Target, a precorrin-2 dehydrogenase/sirohydrochlorin ferrochelatase family protein from an unclassified Vulcanisaeta: MELVRGNAHDEELLRRNLEWADLVIIATNDQSINEKVRKLAKDMRKFFNDATNAEETEVVVPFESEINGIRVAVTTEGLSGIVARRTLEKIMNTLREDEELMNMARVWYAVKSKLKEVVSDVRTRLDLYMELDNDEKFNELAKKGFIDEALKYVMNKISSHN

Starting minibinder, 73 residues: NDPDNEIYLVRVRVEFDGRSLNMLFILSANQDFDIQVIIRFRDDGDDVRYIVVFLRFDAAEERFRVRVIILED

The starting design meets the target mainly through strand pairing. Its first strand runs along target Glu2 to Ala8, and its second along target Asp22 to Ala27. Binder Leu9, Arg11 and Leu24 rest against the target helix that carries Asn17 and Trp20. All structures and outcomes here are computed, and none has been measured. Each trial applies several swaps to the baseline, the best design so far, and swaps are always in the binder.

Trial 1 combines Leu27→Phe, Ser28→Pro, Ala29→Ile and Gln31→Glu, and the modelled interface deteriorates sharply. Binder Ser28 hydrogen-bonds to the backbone and side chain of target Asn29, whereas proline, which has no donor, only rests on target Thr28. Binder Ile29 reaches target Arg5, while the other two new residues remain peripheral. The lost hydrogen bonds are a plausible cause.

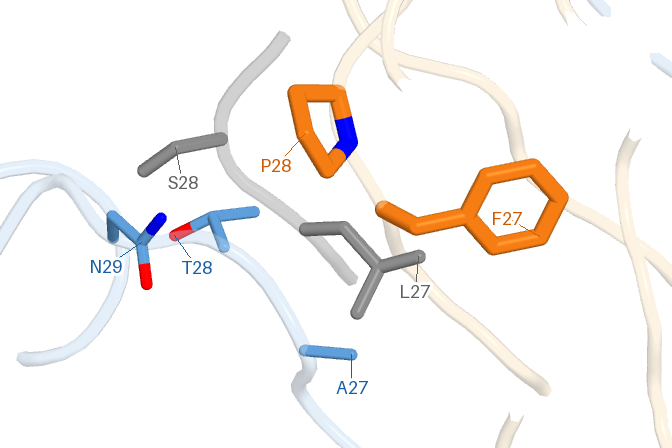
Ser28→Pro and Leu27→Phe near target Ala27, Thr28 and Asn29, with old side chains gray, new ones orange and target residues blue. Dashes in these pictures mark polar contacts in a single prediction; the description keeps to bonds found in a majority of the models.

Trial 2, with Ile35→Tyr, Ile38→Met and Asp47→Glu, scores below the baseline. The tyrosine gains contact with target Ile25 and a hydrogen bond to target Asn49, but binder Val37 and Ile39 come away from target Ile25 and Leu23. The larger ring may make its contacts at the expense of the third strand's existing packing.

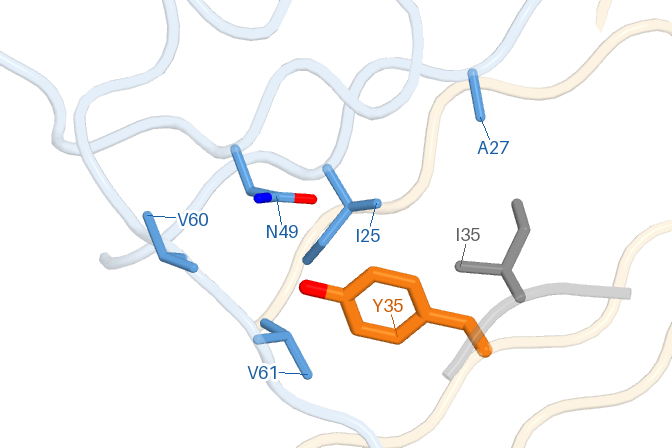
Ile35→Tyr with target Ile25, Ala27 and Asn49.

In trial 3, Arg11→Ala, Phe25→Val and Asp47→His are predicted to weaken binding. Alanine keeps the backbone pairing with target Glu2 and still touches target Trp20, but cannot reproduce the arginine's hydrogen bond to target Asn17. Valine, like the phenylalanine, meets target Ile25. Either truncation could cost buried surface, while binder position 47 stays clear of the target.

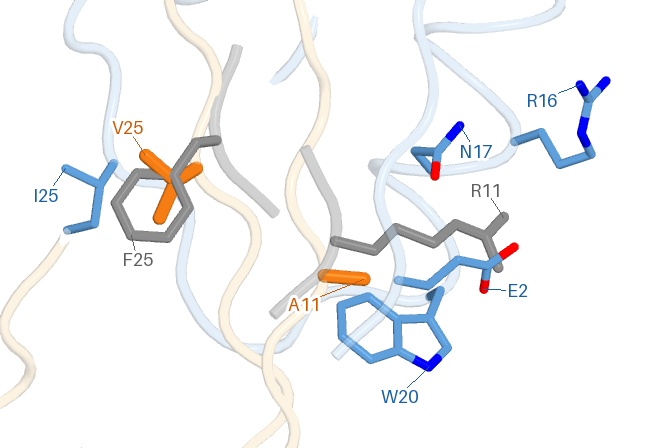
Arg11→Ala and Phe25→Val with target Glu2, Asn17, Trp20 and Ile25.

Trial 4 introduces Leu21→Ile, Phe25→Val, Ile26→Glu and Asp46→Arg. Computed binding goes down steeply, and the variant cannot be placed reliably on the target. In the baseline, binder Ile26 lies against target Val24 and Val37. Burying a carboxylate among these nonpolar groups would be costly, which makes that swap the leading suspect.

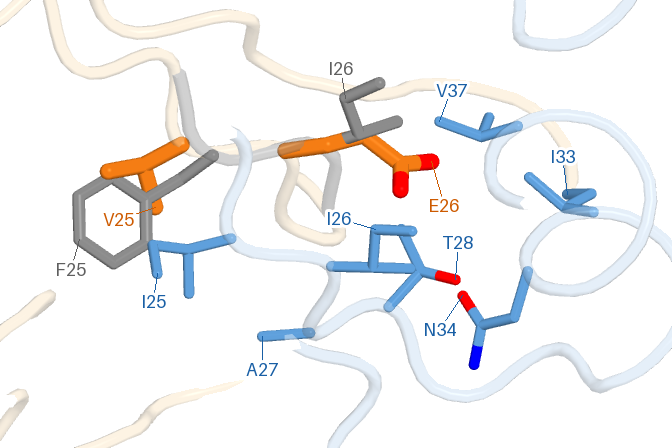
Ile26→Glu and Phe25→Val with target Ile25, Ala27 and Val37.

Trial 5 makes the swaps Leu9→Met, Phe25→Asn, Ile26→Lys and Leu27→Ile, and scores far below the baseline. Its pose is too uncertain to interpret. The original Leu9 touches target Leu13 and Asn17, and binder Phe25 and Ile26 cover target Ile25, Val24 and Val37. Read with trial 4, the result suggests that this nonpolar patch accepts neither charge, although position 26 never changes alone.

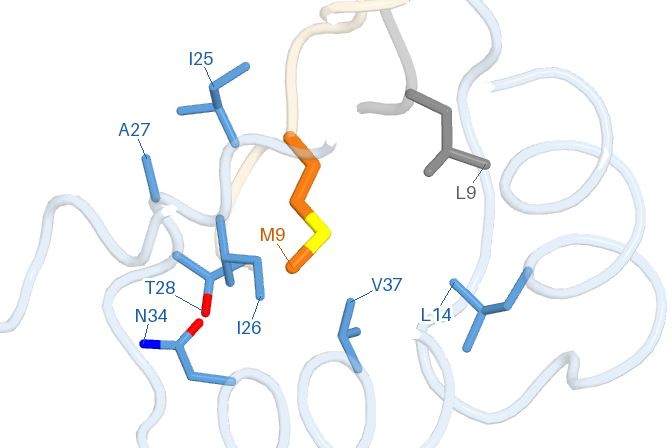
Leu9→Met, with the variant laid onto the earlier pose and target Leu14, Ile25, Ile26 and Val37 drawn.

The trial 6 set, Glu6→Asn, Val10→Asn and Asn22→Val, is computed to be strongly unfavorable. No dependable pose emerges, so only the old contacts offer clues. Binder Glu6 forms a salt bridge with target Arg5, binder Val10 sits against target Met1 and Leu3, and binder Asn22 hydrogen-bonds to the backbone of target Trp20. Making a nonpolar contact polar and removing that hydrogen bond may both contribute.

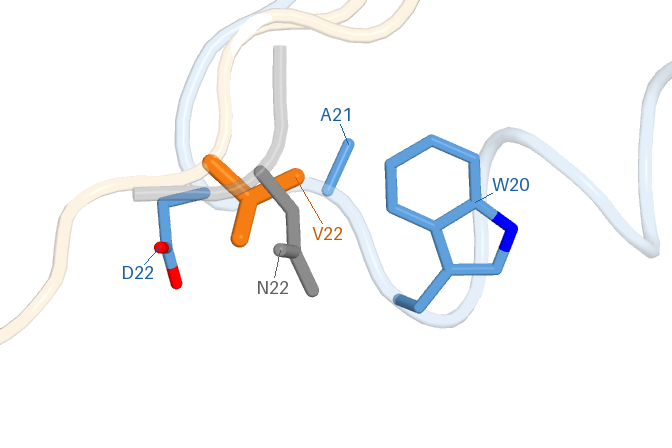
Asn22→Val with target Trp20, Ala21 and Asp22.

With Ile7→Tyr, Arg11→Lys, Val12→Phe and Leu24→Met in trial 7, computed binding goes down. The tyrosine extends to target Leu14 and Ile33, the lysine forms a salt bridge with target Glu2, and the phenylalanine meets target Met1. However, the methionine trades target Trp20 for Val24, binder Asn5 leaves target His9, and binder Leu9 leaves target Leu13. The added contacts apparently do not compensate for those displaced.

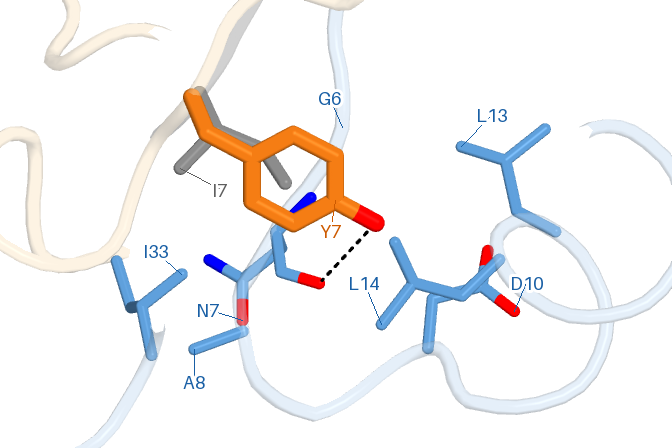
Ile7→Tyr with target Asn7, Ala8, Leu14 and Ile33, the old binder laid onto the new pose.

Trial 8 tests Leu9→Ile, Arg11→Val and Asn22→Leu, which are predicted to weaken binding greatly. The pose shifts, though isoleucine keeps the partners of the leucine it replaces. Valine loses target Asn17 and Trp20, and binder Leu22 cannot hydrogen-bond to the backbone of target Trp20. Strand pairing survives at all three positions, which points to the lost side-chain interactions.

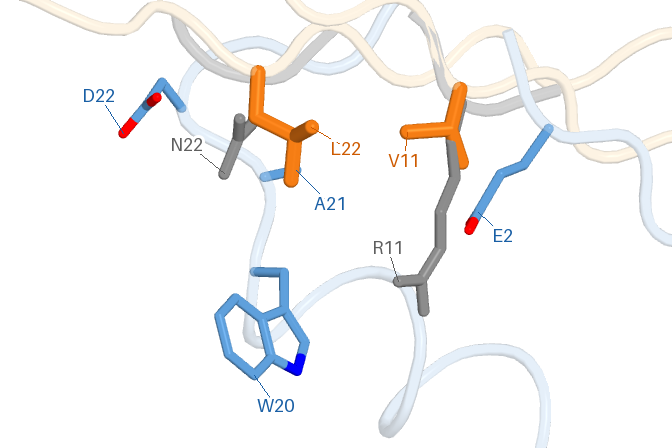
Asn22→Leu and Arg11→Val with target Glu2, Trp20 and Asp22, overlaid in the new pose.

In trial 9, Asp2→Tyr, Leu24→Phe and Arg40→Met make the modelled interface deteriorate markedly. Phenylalanine retains target Asn17, Leu18 and Trp20 but loses target Ala21. Binder Leu9 and Ile26 also part from target Asn17 and Val24, respectively. The rigid ring may fit against the helix less well than leucine and disturb its neighbors.

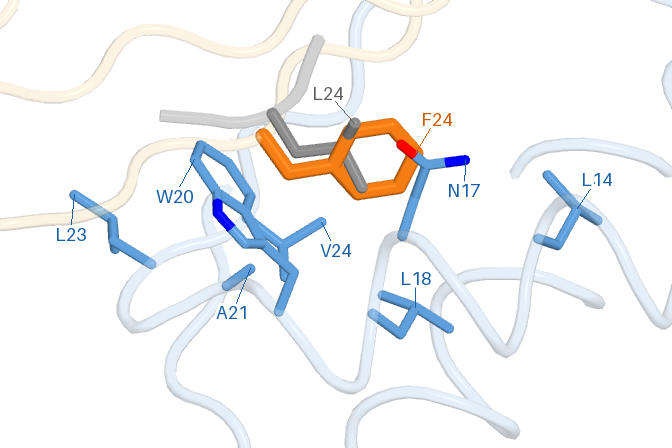
Leu24→Phe with target Asn17, Leu18, Trp20 and Ala21.

Trial 10 carries Ile7→Asp, Gln31→Ile and Phe64→Tyr, and is computed to be unfavorable. Aspartate hydrogen-bonds to the backbone of target Ala8 but gives up packing against target Asn7. Tyrosine only grazes target Met1, where phenylalanine covers both Met1 and Leu3. The pose shifts and binder Asn5 releases target Ala8 and His9, so the cost may be spread along this target segment.

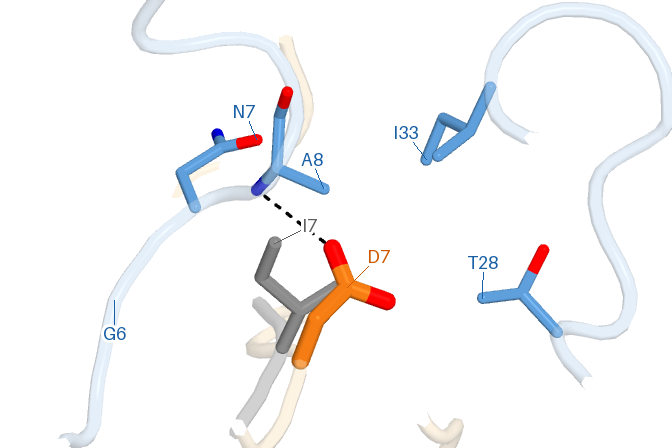
Ile7→Asp with target Gly6, Asn7 and Ala8, overlaid in the new pose.

Trial 11, comprising Arg13→Val, Ile38→Asn and Asp47→Gln, scores about level with the baseline and is not retained. Valine settles against target Trp20. Asparagine hydrogen-bonds to target Glu56, and its backbone pairs with target Thr57 and Val59. The original residues make little contact, and the structure does not explain why these additions bring no gain.

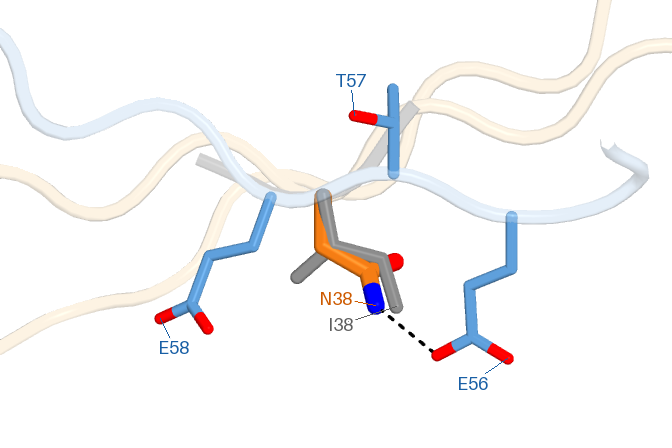
Ile38→Asn with target Glu56, Thr57 and Glu58, overlaid in the new pose.

After Asp2→Glu, Phe33→Leu and Arg40→Met in trial 12, computed binding goes down. None of these positions has more than a glancing contact before or after. Methionine removes a positive charge near target Glu58, as in trial 9, and binder Val10 loses target Leu3. New polar contacts form elsewhere, however, leaving the cause unclear.

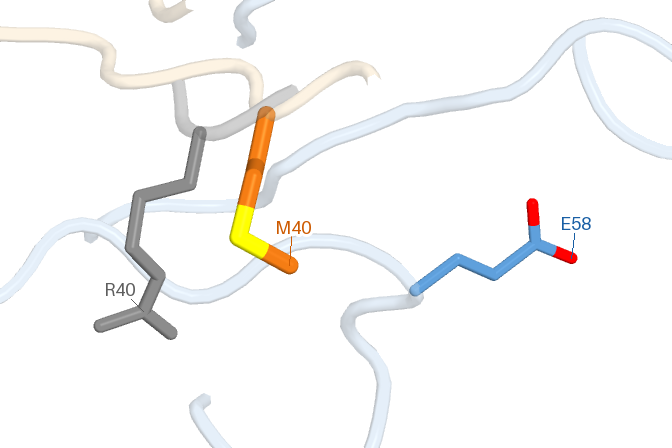
Arg40→Met with target Glu58.

Trial 13 introduces Asn5→Asp, Glu6→Met and Gln31→Ser. The modelled interface improves, and this variant becomes the baseline. Aspartate keeps the bonds to target Ala8 and His9, despite the like charge of target Asp30 nearby. Methionine exchanges a salt bridge for packing along target Arg5, Gly6 and Asn7, and serine adds a hydrogen bond to target Asn29. The pose also shifts, pairing binder Gly18 with target Glu64 and bringing binder Arg19 onto target Val61 and Phe63. The gain could come from the local contacts, the repositioning or both.

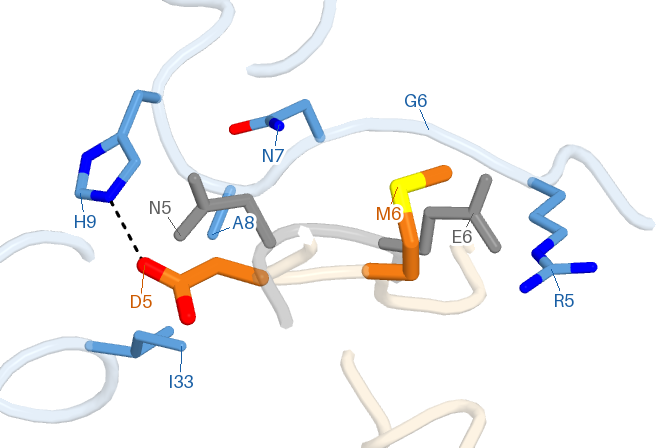
Asn5→Asp and Glu6→Met with target Arg5 to His9, overlaid in the new pose.

Trial 14 applies Met6→Glu, Ile7→Val and Asp44→Arg, and scores far below the new baseline. Glutamate restores the salt bridge to target Arg5 at the cost of the methionine's packing, and valine no longer reaches target Asn7. In the baseline, binder Asp44 hydrogen-bonds along the target segment from Thr75 to Gly81, whose hydroxyls and backbone amides plausibly suit a carboxylate. Arginine keeps none of these contacts.

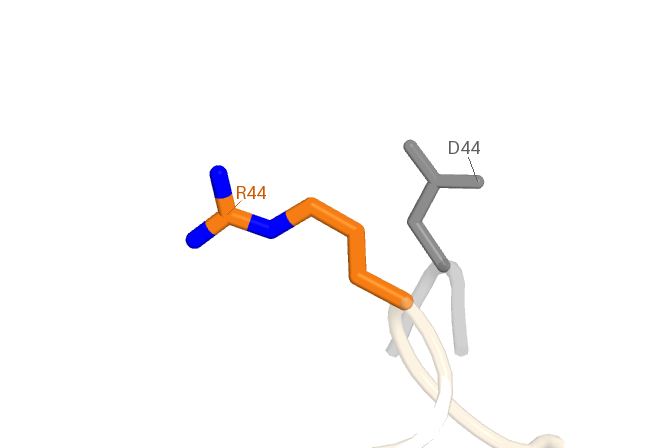
Asp44→Arg overlaid in the new pose, with no target residue near enough to draw.

In trial 15, Val10→Ile, Arg11→Tyr, Arg13→Glu and Phe33→Tyr are predicted to weaken binding. Binder Tyr11 preserves the hydrogen bond to target Asn17, and binder Tyr33 adds one to the backbone of target Ala27, but the isoleucine loses target Met1. Glutamate abolishes the salt bridge from binder Arg13 to target Glu64, which also loses its bonds to binder Gly18 and Ser20. Charge repulsion may be responsible.

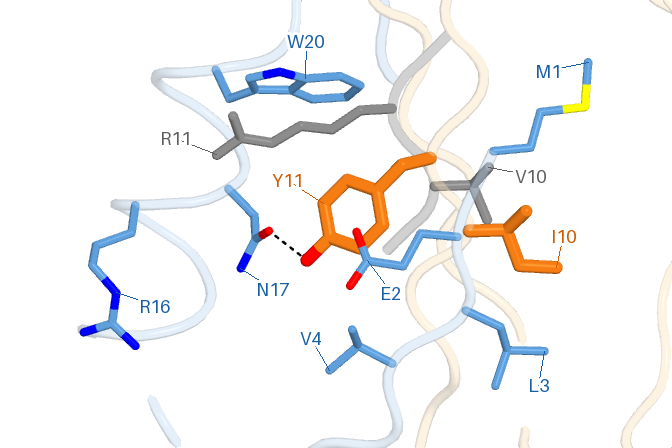
Arg11→Tyr and Val10→Ile with target Met1, Leu3, Asn17 and Trp20.

Trial 16 combines Leu24→Asp, Asp43→Glu, Asp44→Lys and Phe64→Leu, and is computed to be highly unfavorable. Binder Asp24 loses target Leu18 and Ala21, as expected for a charge facing nonpolar side chains. Binder positions 43 and 44 detach from target Phe63 and the Thr75 segment, and binder Leu64 retains only a faint contact with target Met1. Every swap removes contacts, so the penalty may be shared.

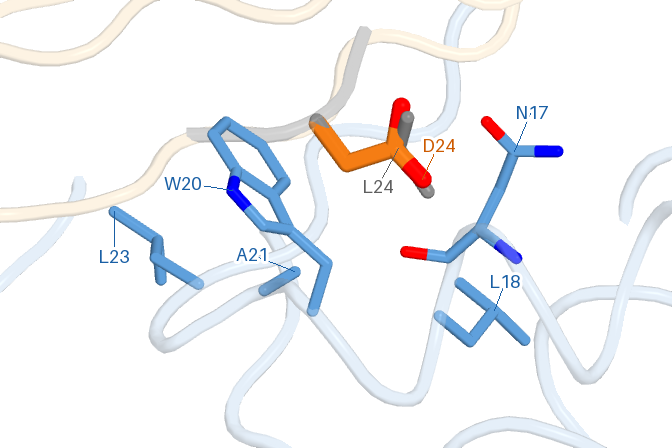
Leu24→Asp with target Asn17, Leu18 and Ala21, overlaid in the new pose.

With Arg19→Lys, Leu24→Met, Phe41→Met and Arg42→Ser in trial 17, the modelled interface deteriorates severely. Lysine gives up the arginine's packing along target Val61 to Phe63, and binder Met24 loses target Ala21. The contact of binder Phe41 with target Val61 disappears, as does the salt bridge from binder Arg42 to target Glu58. Release of this stretch of the target probably contributes.

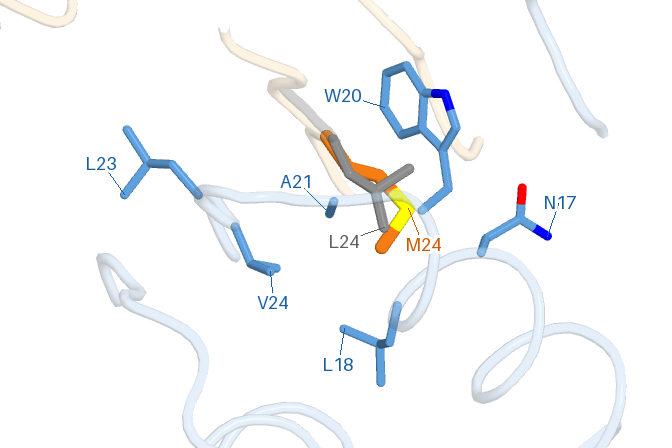
Leu24→Met with target Asn17, Leu18 and Ala21, overlaid in the new pose.

Trial 18 tests Met23→Ile, Leu27→Ile and Gln36→Arg. Computed binding is essentially unchanged, and the baseline stands. Binder position 23 largely withdraws from target Ile25, and position 36 loses its backbone pairing with target Ala54. Gains elsewhere, including binder Leu24 against target Trp20 and binder Ile35 against target Ala51, may offset these losses.

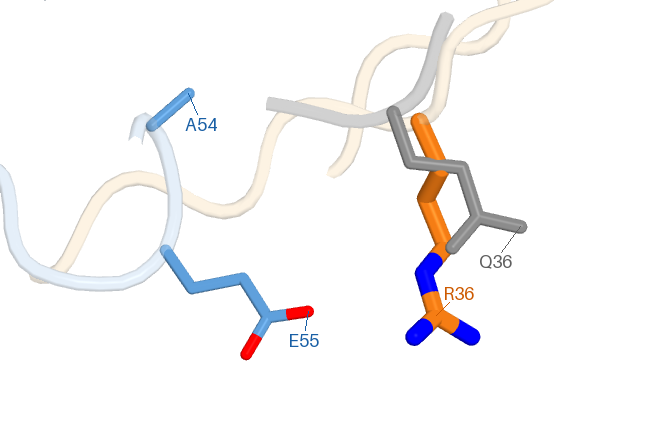
Gln36→Arg with target Ala54 and Glu55.

In trial 19, Arg19→Ser, Met23→Ile, Phe33→Val and Gln36→Arg are predicted to strengthen binding, and all are carried forward. Position 19 leaves target Val61 to Phe63 and hydrogen-bonds to target Arg85 and Glu89. Target Arg85 also gains packing from binder Phe16 and a salt bridge from binder Asp17, an approach that a small neutral residue may permit more readily than arginine. Binder Arg36 pairs with the backbone of target Thr57, while binder Ile23 and Val33 make only slight contact. The two swaps shared with trial 18 bring no net gain there, which suggests a role for position 19 or 33 without isolating either.

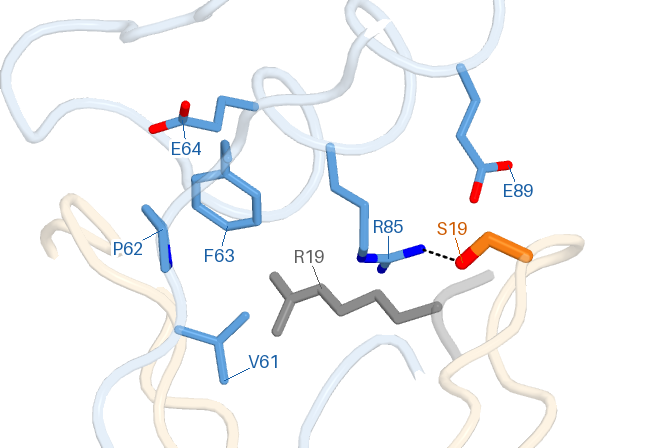
Arg19→Ser with target Val61, Phe63, Arg85 and Glu89.

The best design overall, from trial 19: NDPDDMIYLVRVRVEFDGSSLNILFILSANSDVDIRVIIRFRDDGDDVRYIVVFLRFDAAEERFRVRVIILED

It carries Asn5→Asp, Glu6→Met, Arg19→Ser, Met23→Ile, Gln31→Ser, Phe33→Val and Gln36→Arg, and scores far above the starting design. Its interface is confidently predicted, with the third strand now paired along target Ala54 to Val61.

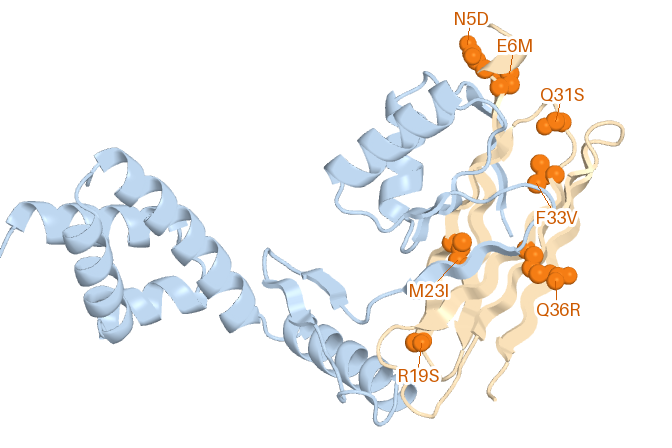
The final complex, with the target pale blue, the binder pale orange and side chains that differ from the start as orange spheres.

For this target, the predictions favor a binder whose first three strands pair with the target backbone and support that pairing with well-fitted side chains. Because swaps come in groups, the preferences at single positions are inferences. Nonpolar residues suit binder positions 6, 7, 9, 10, 25, 41 and 64, together with leucine at 24 against the target helix and isoleucine at 26 against target Val24 and Val37. Hydrogen-bonding side chains are favored at binder position 11 for target Asn17, at 22 for the backbone of target Trp20, and at 28 and 31 for target Asn29. A small polar residue at binder position 19 and an acid at 17 suit target Arg85, while arginine at 40 complements target Glu58. The predictions disfavor designs that place charge at binder positions 24 or 26, substitute phenylalanine or methionine for Leu24, make position 22 nonpolar, put proline at 28, or reverse the charge at 13 or 44.